Single-residue replacements in a minibinder against a type III secretion system chaperone

The starting design was a 64-residue minibinder modelled across a strand edge and nearby loops of a type III secretion system chaperone from Chromatiaceae.

Target sequence: MTFDELTQSLSGRFGLSELAANQDGMIRLAFAGDVDVDIEPEAELDALHIYSALGPQTDDPDVLTRLLAANLFGKDTGGAVIALDDFLKQILLVRTFALSTLDVDAFLAALEEFVNHAELWRNRLTSGDLTSYPTREPATDLRPELMIRG

Starting design: MEVKEVKPPGEGGYSLKLYKEVYEIIKEIYPMTEEEYKRLMEEYKDSENARAVIEAAYEESLKQ

Predicted structure:
């Protein structure tokens, strides 16, 4: 599909009366959790980019390590990528789609996952609590007596 | 999911296409002089994302 076809579909699906790209050929949608998503075509690469700011850049190596670990096969990003813009000093969540073969229903499902992960990462980075993603949870939360009563 | 608002993009300054284009120019002239800043701001006056990147680069140039 083209970007114009996508914007028409999104307008209908979200019940928006007018959804049009700005002079830079982009749109921005605001969702719950203070998540704004920019939607930008790059037609010469057959690409549609979506991205959202997660927070200011950090130099904390423990945070940076957690962000890198989250990117492995997209496991904690919903298939998106966490990246640093070290010029504008921002942490971004980014995902790219092939525009020509884009399916609107698949895109909307991916966008929902993207918004959910953007909100979670914004909250984690703001609070400084990055422990909510460890795959090794404390065993004390899985007490046998609690599971037996279940 | 629900869209709460359609916002104008650009106050964060990021547009991947325009960032790539403007970033390469800035790399060649960095640190940016005031004359280069004014020239680039006029050249890209119709792109809010490009202007945001140019402004950020100029601010960084002033810190030396």

The binder's first strand paired with the target strand through backbone hydrogen bonds to R28 and A30, while binder M1, V3 and V6 covered a hydrophobic patch that included target F14, L16, L19, L29 and F31. A loop led to helix 1, whose first residues hydrogen-bonded to target E40. Binder Y19, Y23 and A57 lay against target F87. All structures were predicted, and effects on binding were judged from the computed interfaces rather than measured. Each mutant was made from, and compared with, the baseline, meaning the best design up to that point.

1. With K4S, in the binder's first strand, predicted binding was essentially unchanged. Lysine had rested against target F31 and A32. Serine gave up those contacts, kept the backbone pairing with target A30 and added a hydrogen bond to that residue's backbone. The pairing probably mattered more than the long side chain. The starting design remained the baseline.

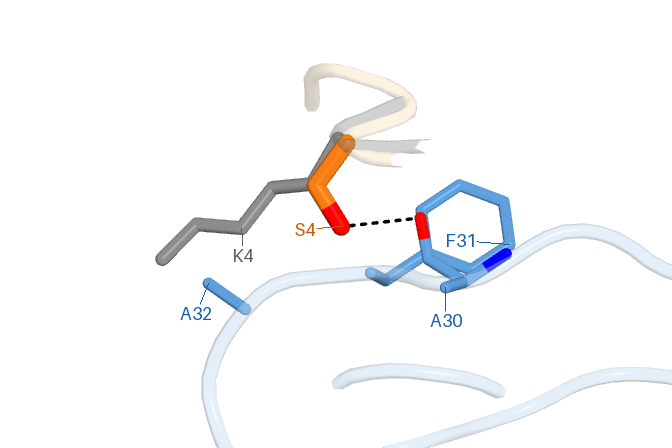
K4S beside target A30, F31 and A32, with the old side chain in gray, the new one in orange and target residues in blue. In every panel, a dashed line is a polar contact in that particular model; the discussion ignores those that don't recur across predictions.

2. M1I, at the binder's N terminus, was predicted to be tolerated, with no clear gain. Isoleucine retained methionine's contacts with target F14, F31, L111 and E112 but no longer reached L108. Either hydrophobic side chain appeared adequate for this largely nonpolar patch, and methionine was kept.

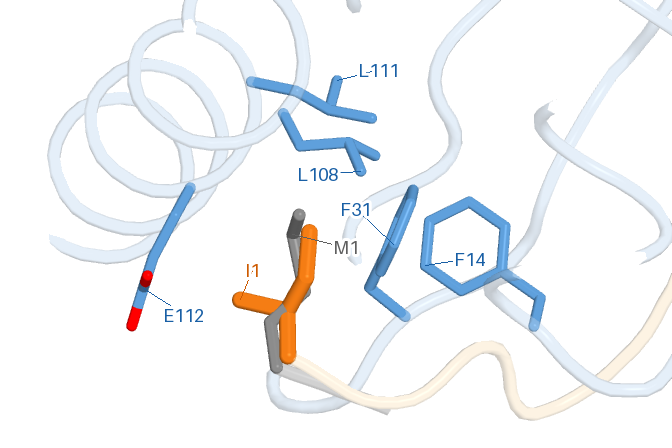
M1I with target F14, F31, L108, L111 and E112.

3. The replacement K7L, in the first strand, improved predicted binding. Leucine lost lysine's salt bridge to target D36, but preserved the backbone pairing with R28, still touched R28, A30 and D36, and also reached L29. Binder P8 gained a backbone hydrogen bond to target R28, and binder P9 met target Q23. A compact nonpolar side chain may have fitted this strand surface well enough to outweigh the lost charge pair. This mutant became the baseline.

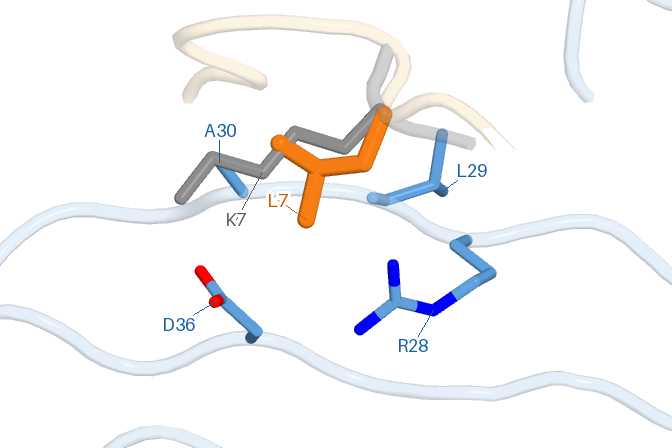
K7L with target R28, L29, A30 and D36.

4. L7F, at the same strand position, was predicted to weaken binding. The mutant could not be placed reliably on the target, so its contacts were uncertain. Phenylalanine is nonpolar like leucine, but its rigid ring may have been too bulky for the surface formed by target R28, A30 and D36. Leucine stayed.

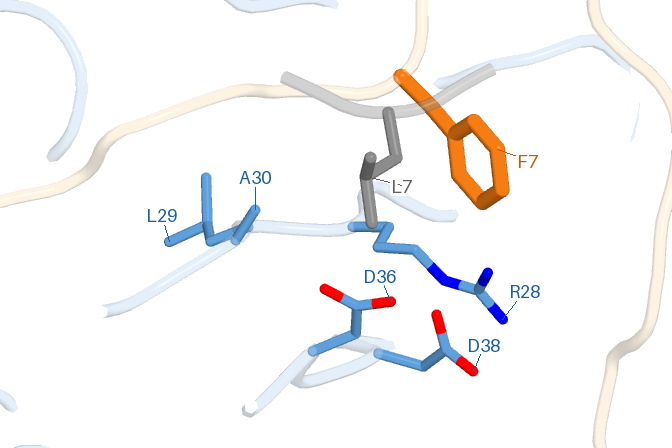
L7F with target R28, L29, A30, D36 and D38.

5. A57K, in helix 3, left predicted binding about the same. Lysine touched target F87, as alanine had, and formed no new salt bridge. The position apparently had room for a longer side chain but offered it nothing further, and the replacement was not adopted.

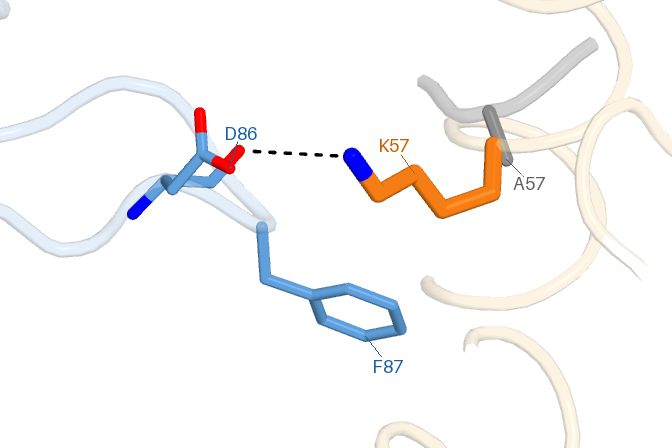
A57K near target D86 and F87.

6. G10R, in the loop after the first strand, was predicted to strengthen binding greatly. Glycine had only grazed target R28. Arginine formed a salt bridge with target D38 and lay along R28 and L88, while binder Y14, L18 and V22 all gained contact with target F87. The new charge pair and closer packing presumably outweighed repulsion from the similarly charged R28. The replacement was carried into the baseline alongside K7L.

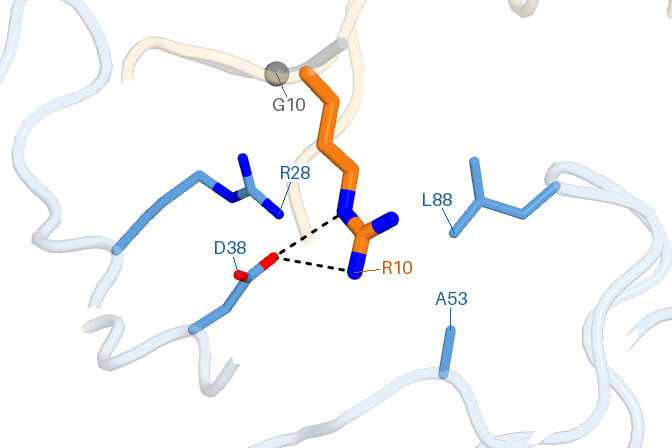
G10R with target R28, D38, A53 and L88.

7. Y14M, in the loop before helix 1, sharply reduced predicted binding. Tyrosine had sat among target Y51, D85, F87 and L88 and hydrogen-bonded to D85, whereas methionine merely brushed D24 and L88. Binder R10 also lost target L88, and binder L18 and V22 lost target F87. The ring and its hydroxyl therefore seemed to support the surrounding interface, and tyrosine was retained.

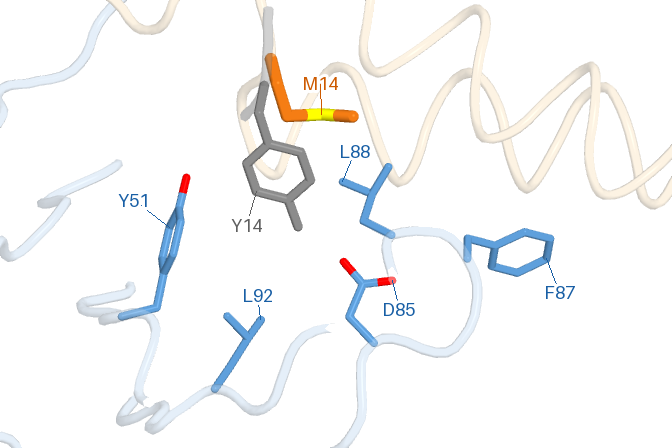
Y14M with target Y51, D85, F87, L88 and L92.

8. L18V, in helix 1, was predicted to be highly damaging. Leucine had reached target F87, but valine made no consistent contact with the target. Contacts from binder R10, Y19 and V22 to target L88, D85 and F87, respectively, also disappeared. Valine is shorter and less favorable in helices, and either property could have loosened the packing. The baseline stood.

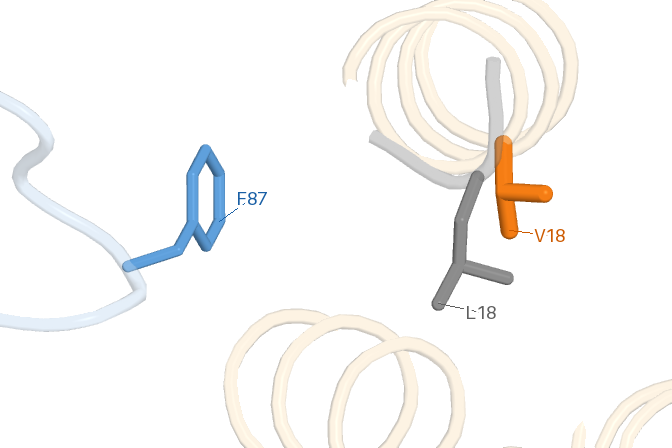
L18V beside target F87.

9. N49W, in helix 3, was expected to hurt binding. Asparagine had touched target F87, while tryptophan met L88 instead. Binder L16 gained contact with target Y51, but binder L18 lost target F87, and binder Y14 and Y19 no longer lay against target D85. The large indole may have displaced its neighbors from this target loop. It was not carried forward.

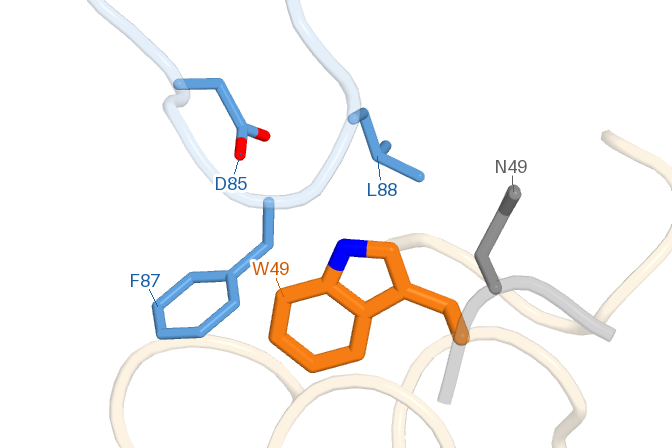
N49W with target D85, F87 and L88.

10. With V53L, also in helix 3, predicted binding was reduced. Both side chains touched target F87, but in the mutant binder V22 lost that ring, while binder N49 gained target L88. Although the contacts changed little, the longer leucine may have crowded the group around F87. Valine was kept.

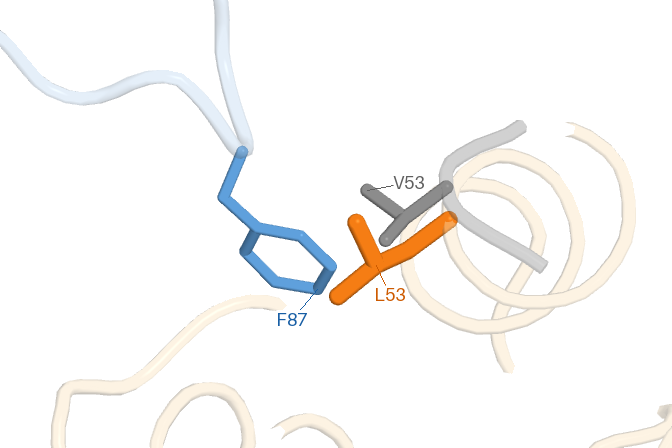
V53L beside target F87.

11. A56R, in helix 3, was predicted to be advantageous. Alanine had made no lasting contact with the target. Arginine hydrogen-bonded to the backbone of target D86 and lay against K89, despite their shared positive charge. Binder Y19 exchanged its contact with target D85 for a hydrogen bond to D86, and binder N49 reached target L88. The long hydrogen-bond donor probably helped secure this acidic loop. The baseline now contained K7L, G10R and A56R.

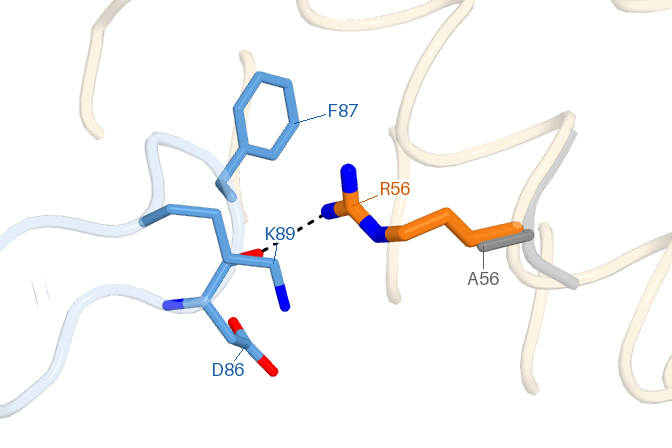
A56R with target D86, F87 and K89.

12. P8S, just after the first strand, was predicted to weaken binding. The backbone hydrogen bond to target R28 persisted, so the local contacts did not explain the result. Farther away, binder Y23 no longer rested on target D86, nor binder R56 on target K89. Proline's restricted backbone may have helped hold the strand and helices in register, and it was retained.

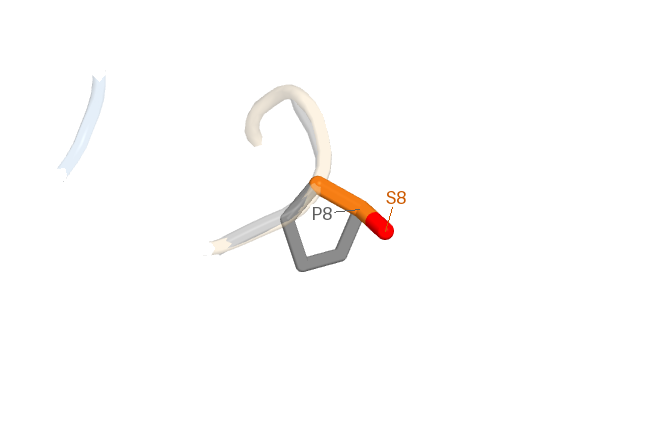
P8S, with no target residue close enough to be drawn.

13. For L7E, in the first strand, predicted binding was greatly reduced. No dependable bound arrangement emerged, leaving the cause uncertain. Glutamate would have replaced leucine's nonpolar contacts with a negative charge near target D36, where lysine had once formed a salt bridge. Together with K7L and L7F, this suggested a preference for a moderately sized nonpolar residue. Leucine remained in the baseline.

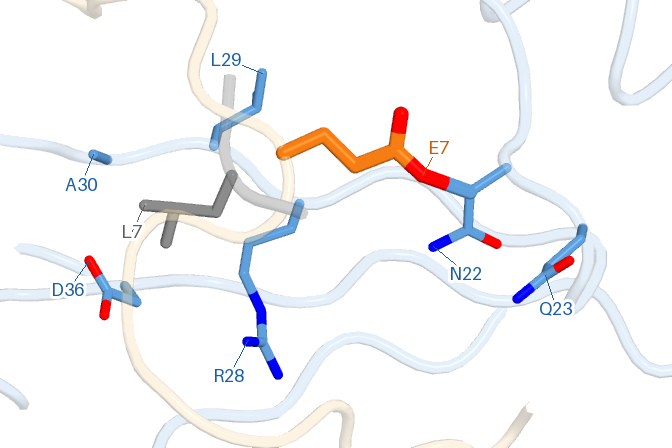
L7E with target N22, Q23, R28, L29, A30 and D36.

14. P8Q, in the loop following that strand, was expected to hurt binding severely. Glutamine kept the backbone hydrogen bond to target R28. Binder L16 gained target Y51, and binder Y23 lost its packing against target D86. These small shifts did not account for so large an effect, although both glutamine and serine would have removed proline's rigidity. The baseline did not change.

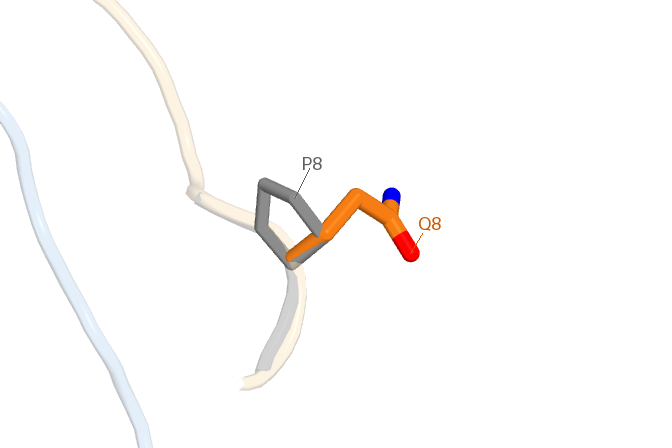
P8Q, with no target residue near enough to be shown.

15. Y14M, this time on the baseline containing R56, was predicted to weaken binding markedly. Of tyrosine's partners, target Y51, D85, F87 and L88, methionine kept only L88. Binder R56 gained target F87, but binder R10 lost target L88, binder L18 lost target F87, and binder Y19 lost its hydrogen bond to target D86. The added arginine evidently could not compensate, and tyrosine again stayed.

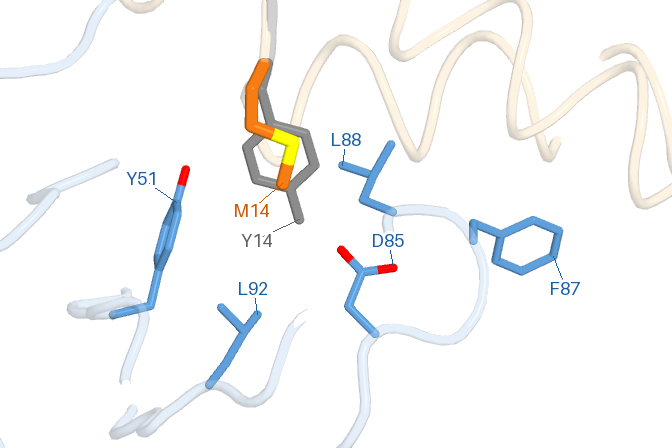
Y14M on the baseline containing R56, with target Y51, D85, F87, L88 and L92.

16. L16K, at the start of helix 1, was predicted to be very damaging. Lysine kept leucine's contact with target H49 and its backbone hydrogen bond to E40, and added a salt bridge to E42, but the backbone bond to Y51 was lost. Despite small gains elsewhere, binder R10 lost target L88 and its salt bridge to D38, and binder P9 lost target Q23. The new charge pair may have shifted the preceding loop away from better contacts. Leucine was retained.

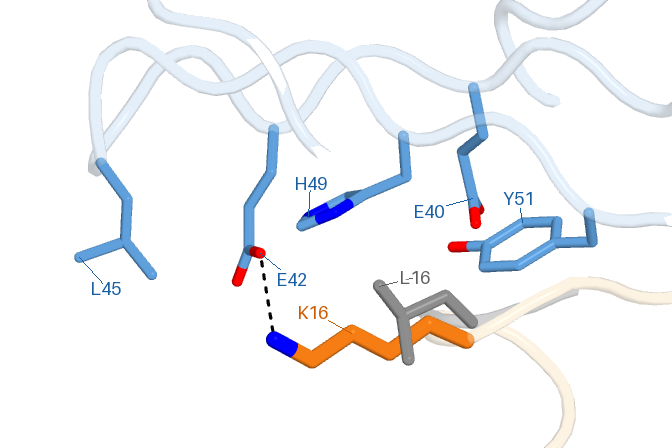
L16K with target E40, E42, L45, H49 and Y51.

17. Y14G, in the loop before helix 1, lowered predicted binding by a wide margin. Glycine lost all of tyrosine's contacts and only skimmed target D24. Binder Y19 lost its hydrogen bond to target D86, binder Y23 its packing there, and binder V22 its contact with target F87. As with methionine, removing the aromatic side chain appeared to loosen the neighboring helix. The baseline was kept.

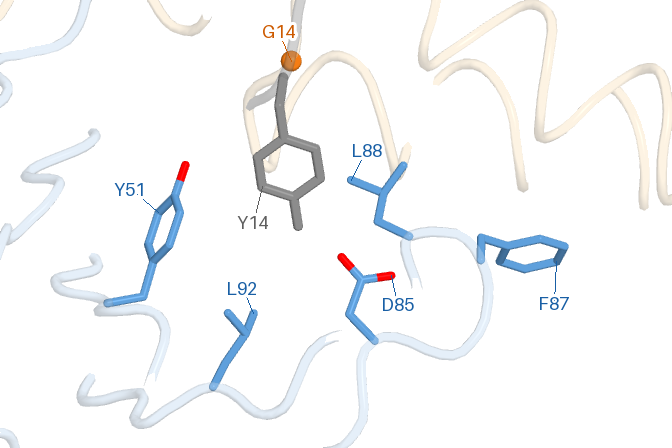
Y14G with target Y51, D85, F87, L88 and L92.

18. With Y19H, in helix 1, predicted binding was reduced. Histidine still lay against target F87 but hydrogen-bonded to D85 in place of D86. Binder L16 gained target Y51, while binder N49 and R56 lost target L88 and K89, respectively. Tyrosine's longer reach may have positioned the helices better against this loop, and the replacement was not adopted.

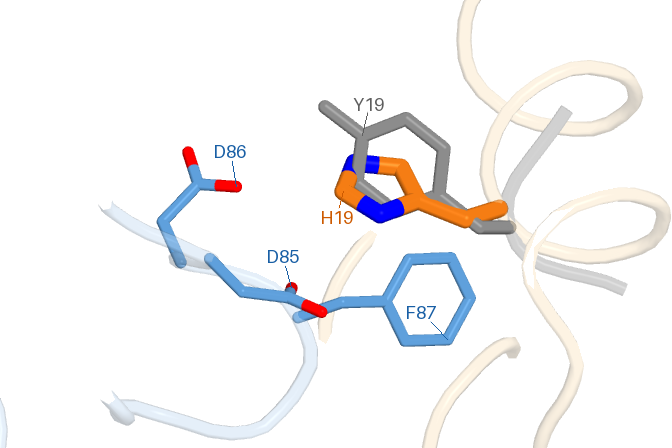
Y19H with target D85, D86 and F87.

The best design overall was mutant 11, carrying K7L, G10R and A56R. Its interface was modelled with confidence, and its predicted binding was far better than that of the starting design.

Final design: MEVKEVLPPREGGYSLKLYKEVYEIIKEIYPMTEEEYKRLMEEYKDSENARAVIERAYEESLKQ

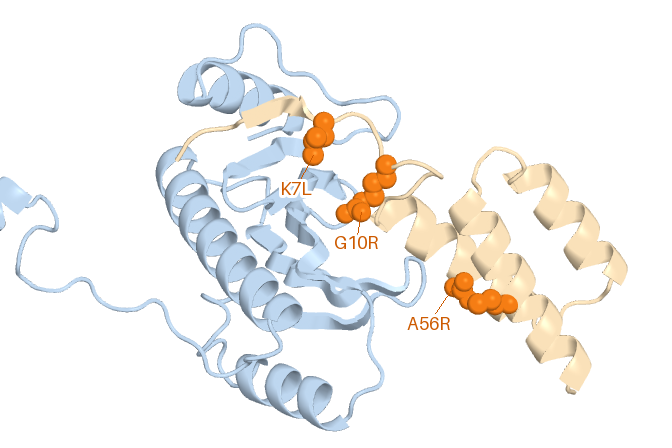
The final complex, with the target in pale blue, the binder in pale orange and the side chains that differ from the start as orange spheres.

For this target, the predictions favored a binder strand paired with target R28 and A30, with nonpolar residues at binder positions 1, 3 and 6 covering the adjacent hydrophobic patch, although positions 3 and 6 were not varied. Binder position 7 suited leucine, position 8 proline, and position 10 an arginine reaching target D38. The other main anchor was the target segment from D85 to K89. There the predictions favored tyrosine at binder positions 14 and 19, combining ring packing with hydrogen bonds to target D85 and D86, leucine at 18 and valine at 53 against target F87, and arginine at 56 reaching the target D86 backbone. Binder positions 1, 4 and 57 accepted the alternatives tried.

The predictions argued against an aromatic or acidic residue at binder position 7, removing the proline at 8 or the tyrosine at 14, shortening 18 or 19, and enlarging 49 or 53. They also favored leucine over lysine at binder position 16, where a new salt bridge came with the loss of established contacts.